The surface this nanobody covers on its target, a translation elongation factor-like protein, takes in the N-terminal segment, several nearby strands and a short loop. It mixes nonpolar side chains with charged ones and offers backbone groups for hydrogen bonding.

Target sequence: MPQLEKVGEVTHYYTRIGVAVVRVTAPLRVGDRIAIKGHTTSFEQTVESMQIEHEAIEEAKPGDLIGLKVVDRVREGDIVYKVVE

Starting nanobody: QVQLQESGGGLVQAGDSLRLSCAASGRTVSSLFMGWFRQAPGKEREFVAASEYSISSTDSVKGRFTISRNNAKNTVYLQMNSLKPEDTAVYYCVAIQYRLRPSQLRAAVFDYWGQGTQVTVSS

Modelled complex:
Amino acid sequence: MPQLEKVGEVTHYYTRIGVAVVRVTAPLRVGDRIAIKGHTTSFEQTVESMQIEHEAIEEAKPGDLIGLKVVDRVREGDIVYKVVE
Amino acid sequence: QVQLQESGGGLVQAGDSLRLSCAASGRTVSSLFMGWFRQAPGKEREFVAASEYSISSTDSVKGRFTISRNNAKNTVYLQMNSLKPEDTAVYYCVAIQYRLRPSQLRAAVFDYWGQGTQVTVSS
Repeated sequence: MPQLEKVGEVTHYYTRIGVAVVRVTAPLRVGDRIAIKGHTTSFEQTVESMQIEHEAIEEAKPGDLIGLKVVDRVREGDIVYKVVE
Repeated sequence: QVQLQESGGGLVQAGDSLRLSCAASGRTVSSLFMGWFRQAPGKEREFVAASEYSISSTDSVKGRFTISRNNAKNTVYLQMNSLKPEDTAVYYCVAIQYRLRPSQLRAAVFDYWGQGTQVTVSS
């Protein structure tokens, strides 16, 4: 049974482009499996695209404020979990 | 894809015992992290117990509520002893297919919820 590990928190959501602004609290990479969960939010996806200041990145580090492409709506305060085996 | 159905709720007197059941379908209970939440009128949902950790949510239920399971029946139980009027709530069986740490035992984390069963404890 895989484990959930907190890797960030959603601080803003751009509805038009489907991008969540995430404050990262643990390492996160393109290709990682994640679950985003909050009061009205619960879905899983693979990390397909991340950016810092409009530049694509492959890895986010604790303390980073990133743009994360998301497949569904998120809200401020939702938690981003990495799925770990 | 997982369905959970609670049963065993009802009206009881303070001091009574009651056992709630949660039948799971779609997946085996052994492949799920399962637990119980409750919601009293006008209050937020409150964590009660989780099978993997035998963790009780508050001092007021500590030692009185015990979670168990029967894998052959694909069912999880909540044994509630020495019931008090403050235990009056709707009780929800919950599940998710991830291992959780104690700090992650919040309602928003669980993907699957039963419809709930009412427990009413009169004085």

All structures and binding effects described here come from a computer model, not from measurement. Residues are numbered sequentially along each chain rather than by an antibody scheme.

The starting nanobody engages the target through CDR3. Its Y98 and R99 lie against the target's N-terminal segment, while R106, V109 and D111 reach across to target Y81, K37 and S42. Each variant is built from, and compared with, the best design so far, called the reference.

The first variant pairs Y98K with Q104L and scores far below the reference. In the reference, Y98 rests against target P2, L4, E44 and V83 and hydrogen-bonds to E44, while Q104 bonds to the target's L4 backbone. Lysine lacks the broad ring and leucine the polar amide, so either loss could matter. The model cannot place this variant reliably.

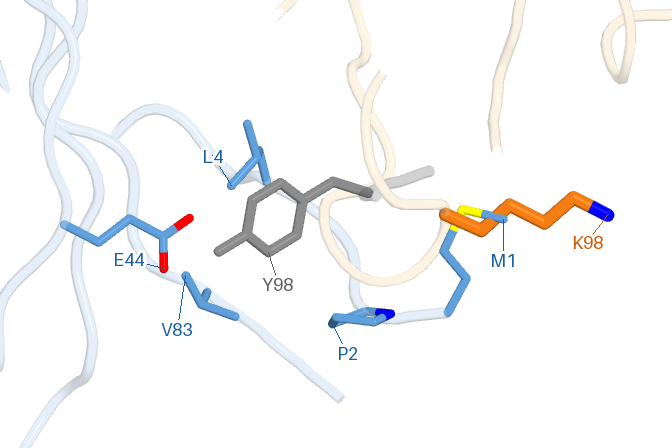
Y98K is laid onto the reference pose, with the old side chain gray, the new one orange, and target P2, L4, E44 and V83 blue. Here and below, any dashes link polar atoms that lie close in one sampled model; the discussion ignores those that don't recur across predictions.

S103D alone scores about level with the reference and is not kept. Neither side chain makes lasting contact with the target. The salt bridge from binder R101 to target E5 disappears, which suggests that it contributes little.

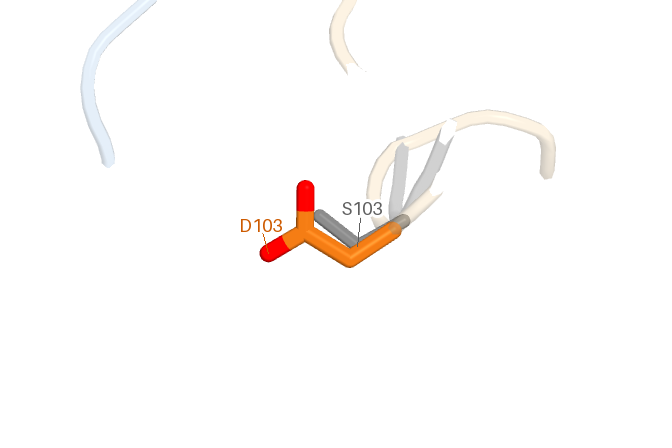
S103D is shown with no target residue close enough to draw.

With V29I, I96T, R101T and V109L, the nanobody is far less likely to bind, by the model. Beforehand, V29 in CDR1 has no steady contact, I96 grazes target L4 and K37, R101 pairs with target E5, and the V109 backbone bonds to target K37. That bond needs no particular side chain, so the edits may disturb the loop's shape, but no dependable structure emerges to show it.

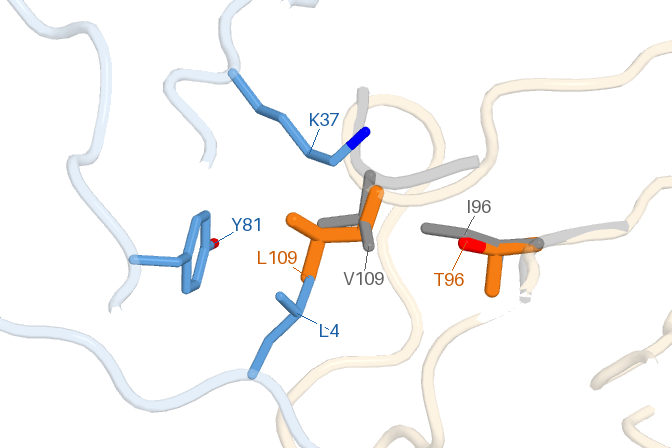
V109L and I96T are overlaid on the reference pose near target L4, K37 and Y81.

The combination of I96D, R101H, A108T and D111Q is computed to be unfavorable. D111 has a salt bridge to target K37 and a hydrogen bond to target S42, whereas Q111 only brushes them. H101 lets go of target E5, and binder R99 loses its bond to the target's M1 backbone. The gains apparently fail to compensate: D96 takes up a bridge to target K37, T108 extends its packing to target H39, and binder Q97 bonds to target E44.

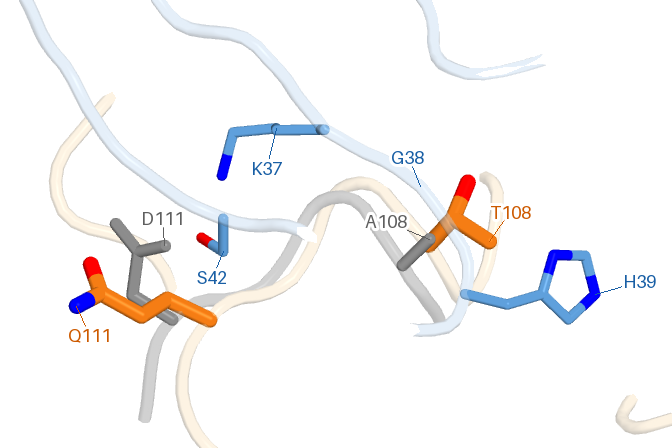
A108T and D111Q appear with target K37, G38, H39 and S42.

A variant carrying S31F, Y98R, R101N and Q104M scores far below the reference. It replaces the Y98 ring, the side chains that bond to target E5 and L4, and a CDR1 serine that skims target M1. Its placement is uncertain. Exchanging Y98 for a flexible positive side chain is again a plausible cause, though not an isolated one.

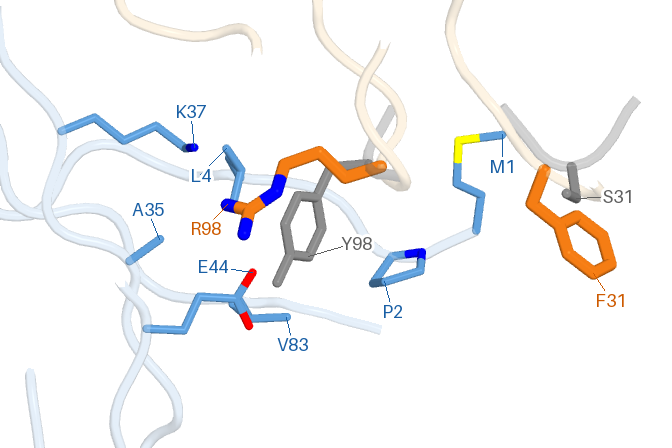
Y98R and S31F are laid onto the reference pose near target M1, P2, L4, E44 and V83.

Together, I96Q, Q97I, R101K and R106Y are computed to be strongly unfavorable. Positions 96 and 97 remain marginal contacts, K101 fails to hold target E5 despite its charge, and Y106 bonds to target Y81 as arginine does. However, the nanobody shifts, losing the bonds from R99 to the target's M1 backbone and from V109 to target K37. The cost may therefore lie partly away from the edited residues.

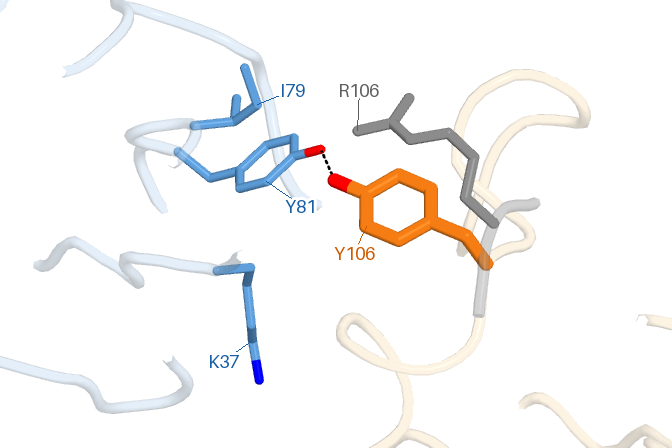
R106Y is shown beside target K37, I79 and Y81.

L32A with R99G makes binding far less likely, by the model, and leaves no reliable pose. L32 only grazes target M1, but R99 packs against target M1 and Q3, hydrogen-bonds to both, and pairs its backbone with that of target P2. Glycine removes the packing and loosens the backbone, making it the likelier cause.

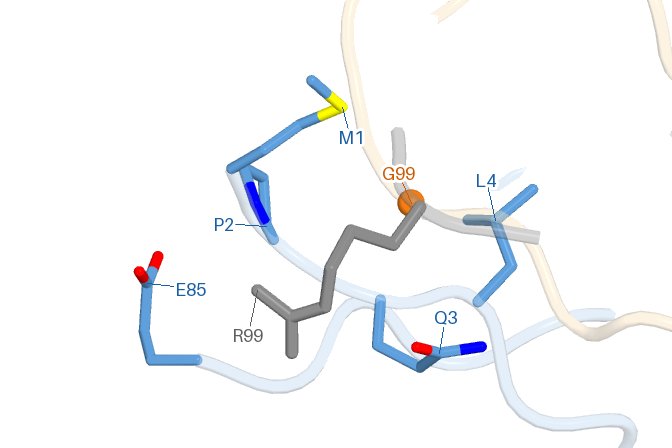
R99G is overlaid on the reference pose beside target M1, P2, Q3 and L4.

I96V with R101N scores above the reference. V96 lightly touches target M1 instead of L4 and K37, and N101 trades the bridge to target E5 for a glancing contact with Q3. These contacts do not explain the gain, although they again suggest that the bridge is dispensable. Both edits are carried forward.

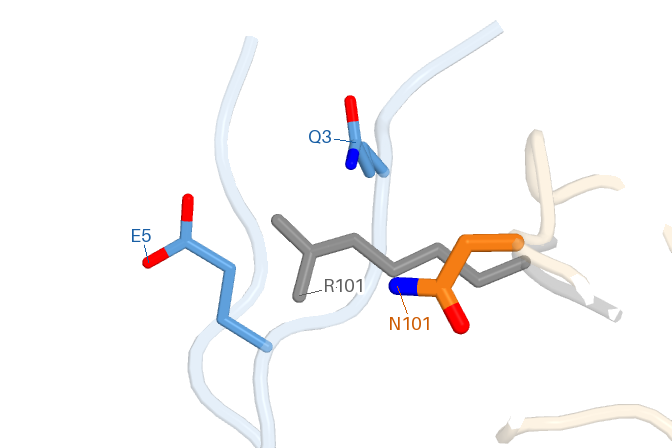
R101N appears with target Q3 and E5.

A108D alone is computed to be favorable and joins the reference. Like alanine, aspartate sits against target G38, but it adds a hydrogen bond to the backbone of target H39. A short carboxylate is well suited to accepting a bond from a loop's backbone NH, which probably accounts for the benefit.

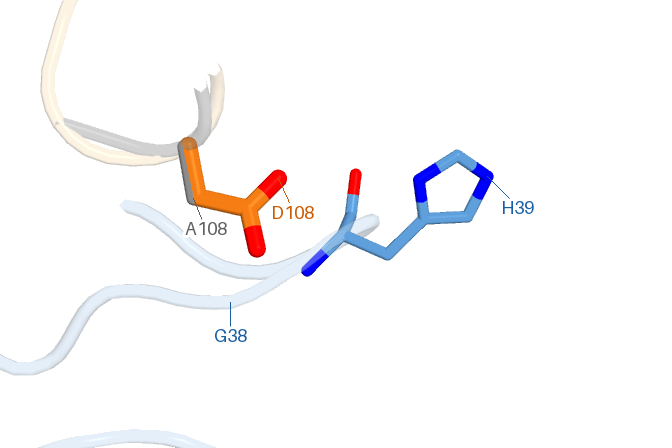
A108D is shown against target G38 and H39.

Adding I55T, Q97K, Y98I and R106P gives a variant far less likely to bind, by the model, with no settled placement. I55 in CDR2 and Q97 have little or no contact to lose. Isoleucine at 98 is nonpolar but supplies neither the ring nor the hydrogen bond to target E44. Proline at 106 cannot reproduce arginine's bond to target Y81 and also constrains the backbone. Either could be responsible.

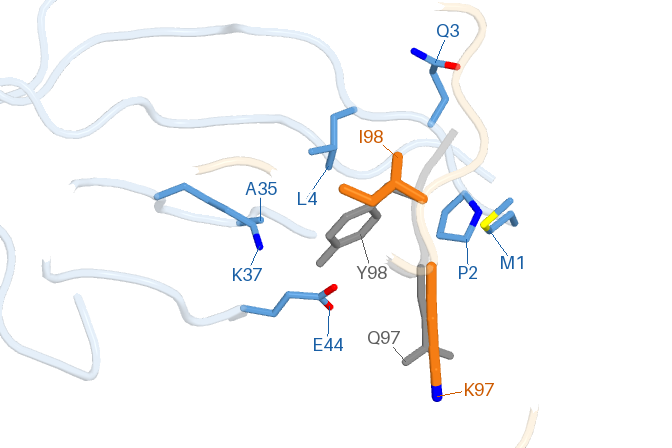
Y98I and Q97K are laid onto the reference pose near target M1, P2, L4 and E44.

D108H scores below the reference. Histidine still lies against target G38, but the bond to the H39 backbone goes, as does the packing of binder L100 on target L4. Alanine and histidine both lack that bond and both trail aspartate, supporting the inference that it matters.

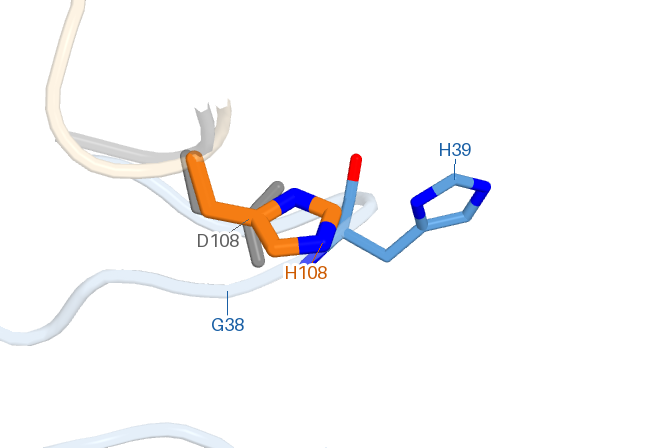
D108H appears beside target G38 and H39.

With S56G, R99K, S103D and Q104D, the nanobody is more likely to bind, by the model, and all four edits enter the reference. Positions 56 and 103 have no steady contact before or after. K99 keeps the packing on target M1 and Q3, and its backbone now pairs with target L4 as well as P2. Residue 104 leaves target L4 to rest on Y81, and binder N101 gains a hydrogen bond to target Q3. Longer strand-like pairing may explain the gain, but no single edit can be credited.

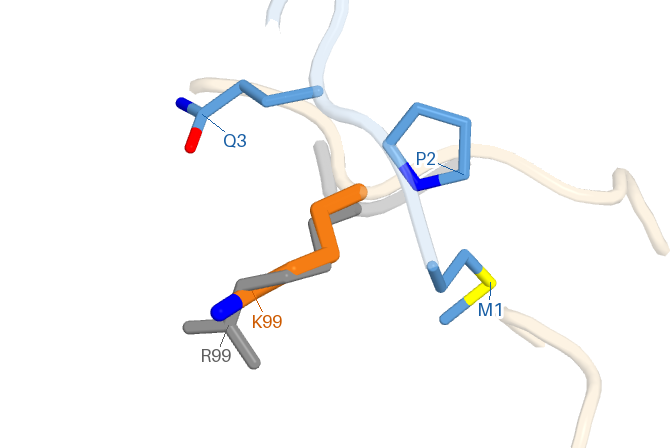
R99K is shown with target M1, P2 and Q3.

Reversing one of these, K99R, is computed to be about neutral, so lysine stays. Arginine keeps the packing and backbone pairing, and adds bonds to target Q3 and the M1 backbone without evident benefit. The pairing with target L4 thus does not require lysine, and the preceding gain probably owes more to the other edits.

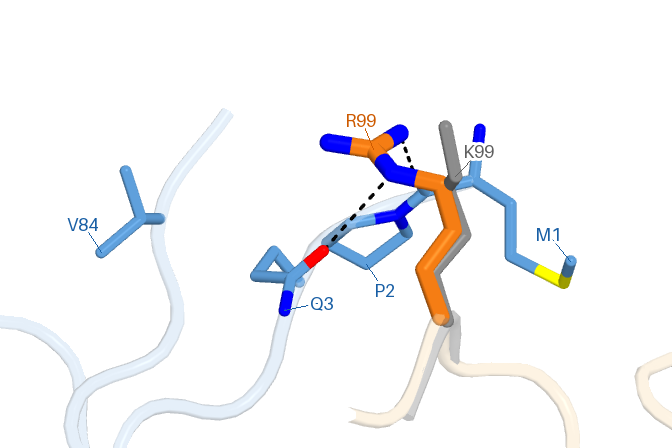
K99R appears with target M1, P2, Q3 and V84.

At the same position, K99V scores far below the reference and cannot be placed with confidence. Lysine and arginine both lay a long side chain along target M1 and Q3. Short, branched valine probably cannot, and neither could glycine, although the loss of positive charge may also count.

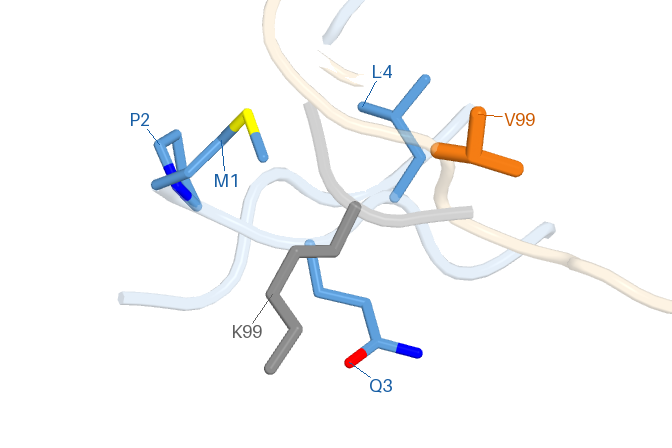
K99V is overlaid on the reference pose beside target M1, P2, Q3 and L4.

L100Y with D104M is computed to be strongly unfavorable. In the reference, L100 lies against target L4 and D104 against target Y81. Tyrosine may crowd leucine's site, or methionine may alter the loop, but the model gives no trustworthy pose to separate these possibilities.

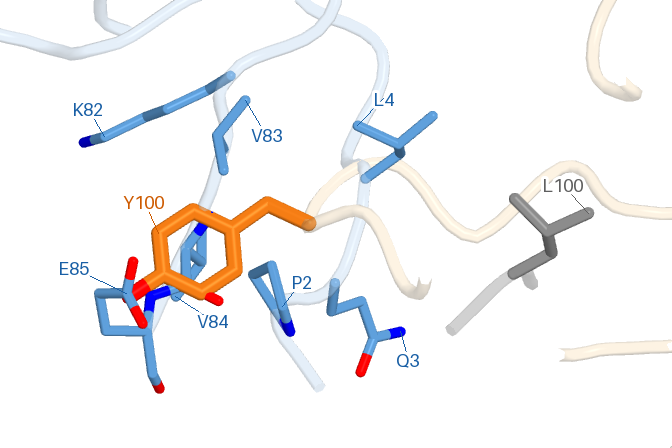
L100Y is laid onto the reference pose near target L4, K82, V83 and V84.

N101F with R106Y leaves the nanobody far less likely to bind, by the model, and its position unresolved. Phenylalanine cannot make asparagine's side-chain hydrogen bonds, putting the link to target Q3 at risk. Tyrosine at 106 can bond to target Y81, as seen earlier, yet both variants containing it fare poorly, so either edit may contribute.

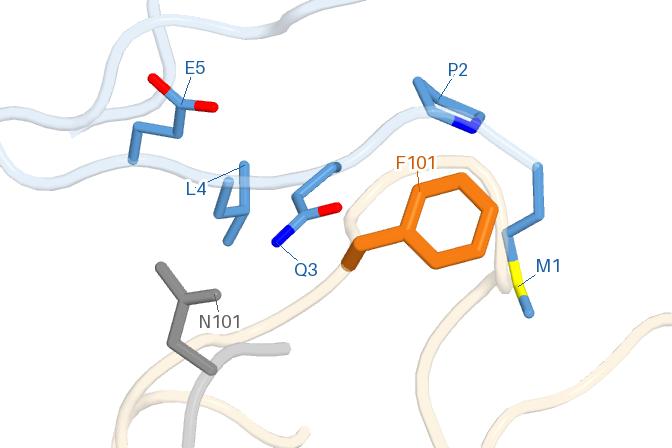
N101F is overlaid on the reference pose near target Q3, L4 and E5.

The best design overall carries S56G, I96V, R99K, R101N, S103D, Q104D and A108D. It scores far above the start, and its interface is predicted with confidence.

Final nanobody: QVQLQESGGGLVQAGDSLRLSCAASGRTVSSLFMGWFRQAPGKEREFVAASEYSIGSTDSVKGRFTISRNNAKNTVYLQMNSLKPEDTAVYYCVAVQYKLNPDDLRADVFDYWGQGTQVTVSS

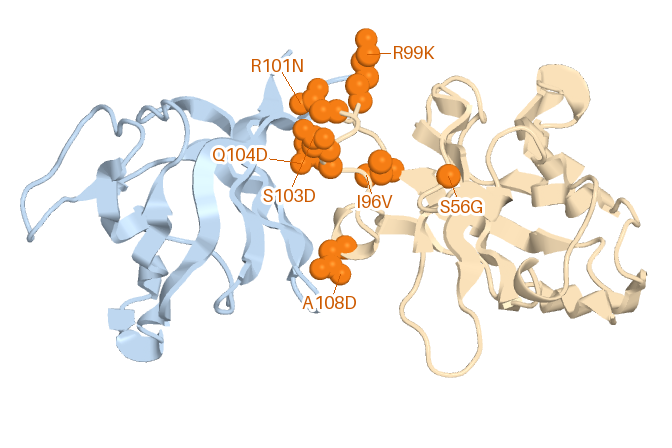
The final complex shows the target in pale blue, the binder in pale orange, and side chains that differ from the start as orange spheres.

Against this target, the predictions favor a CDR3 whose backbone pairs with the target's N-terminal segment. Single edits give the firmest guidance: a long, positive lysine or arginine at binder position 99, along target M1 and Q3, and an aspartate at 108 to meet the target's H39 backbone.

Combined edits suggest, less certainly, keeping aromatic Y98 over target P2, L4, E44 and V83, aliphatic L100 on target L4, and small, polar N101 beside target Q3. They also favor retaining D104, R106 and V109 around target Y81, and acidic D111 at target K37 and S42. A salt bridge to target E5 appears unnecessary. The predictions argue against valine or glycine at 99 and histidine at 108, and more tentatively against replacing Y98 or putting aromatic rings at 100, 101 or 106.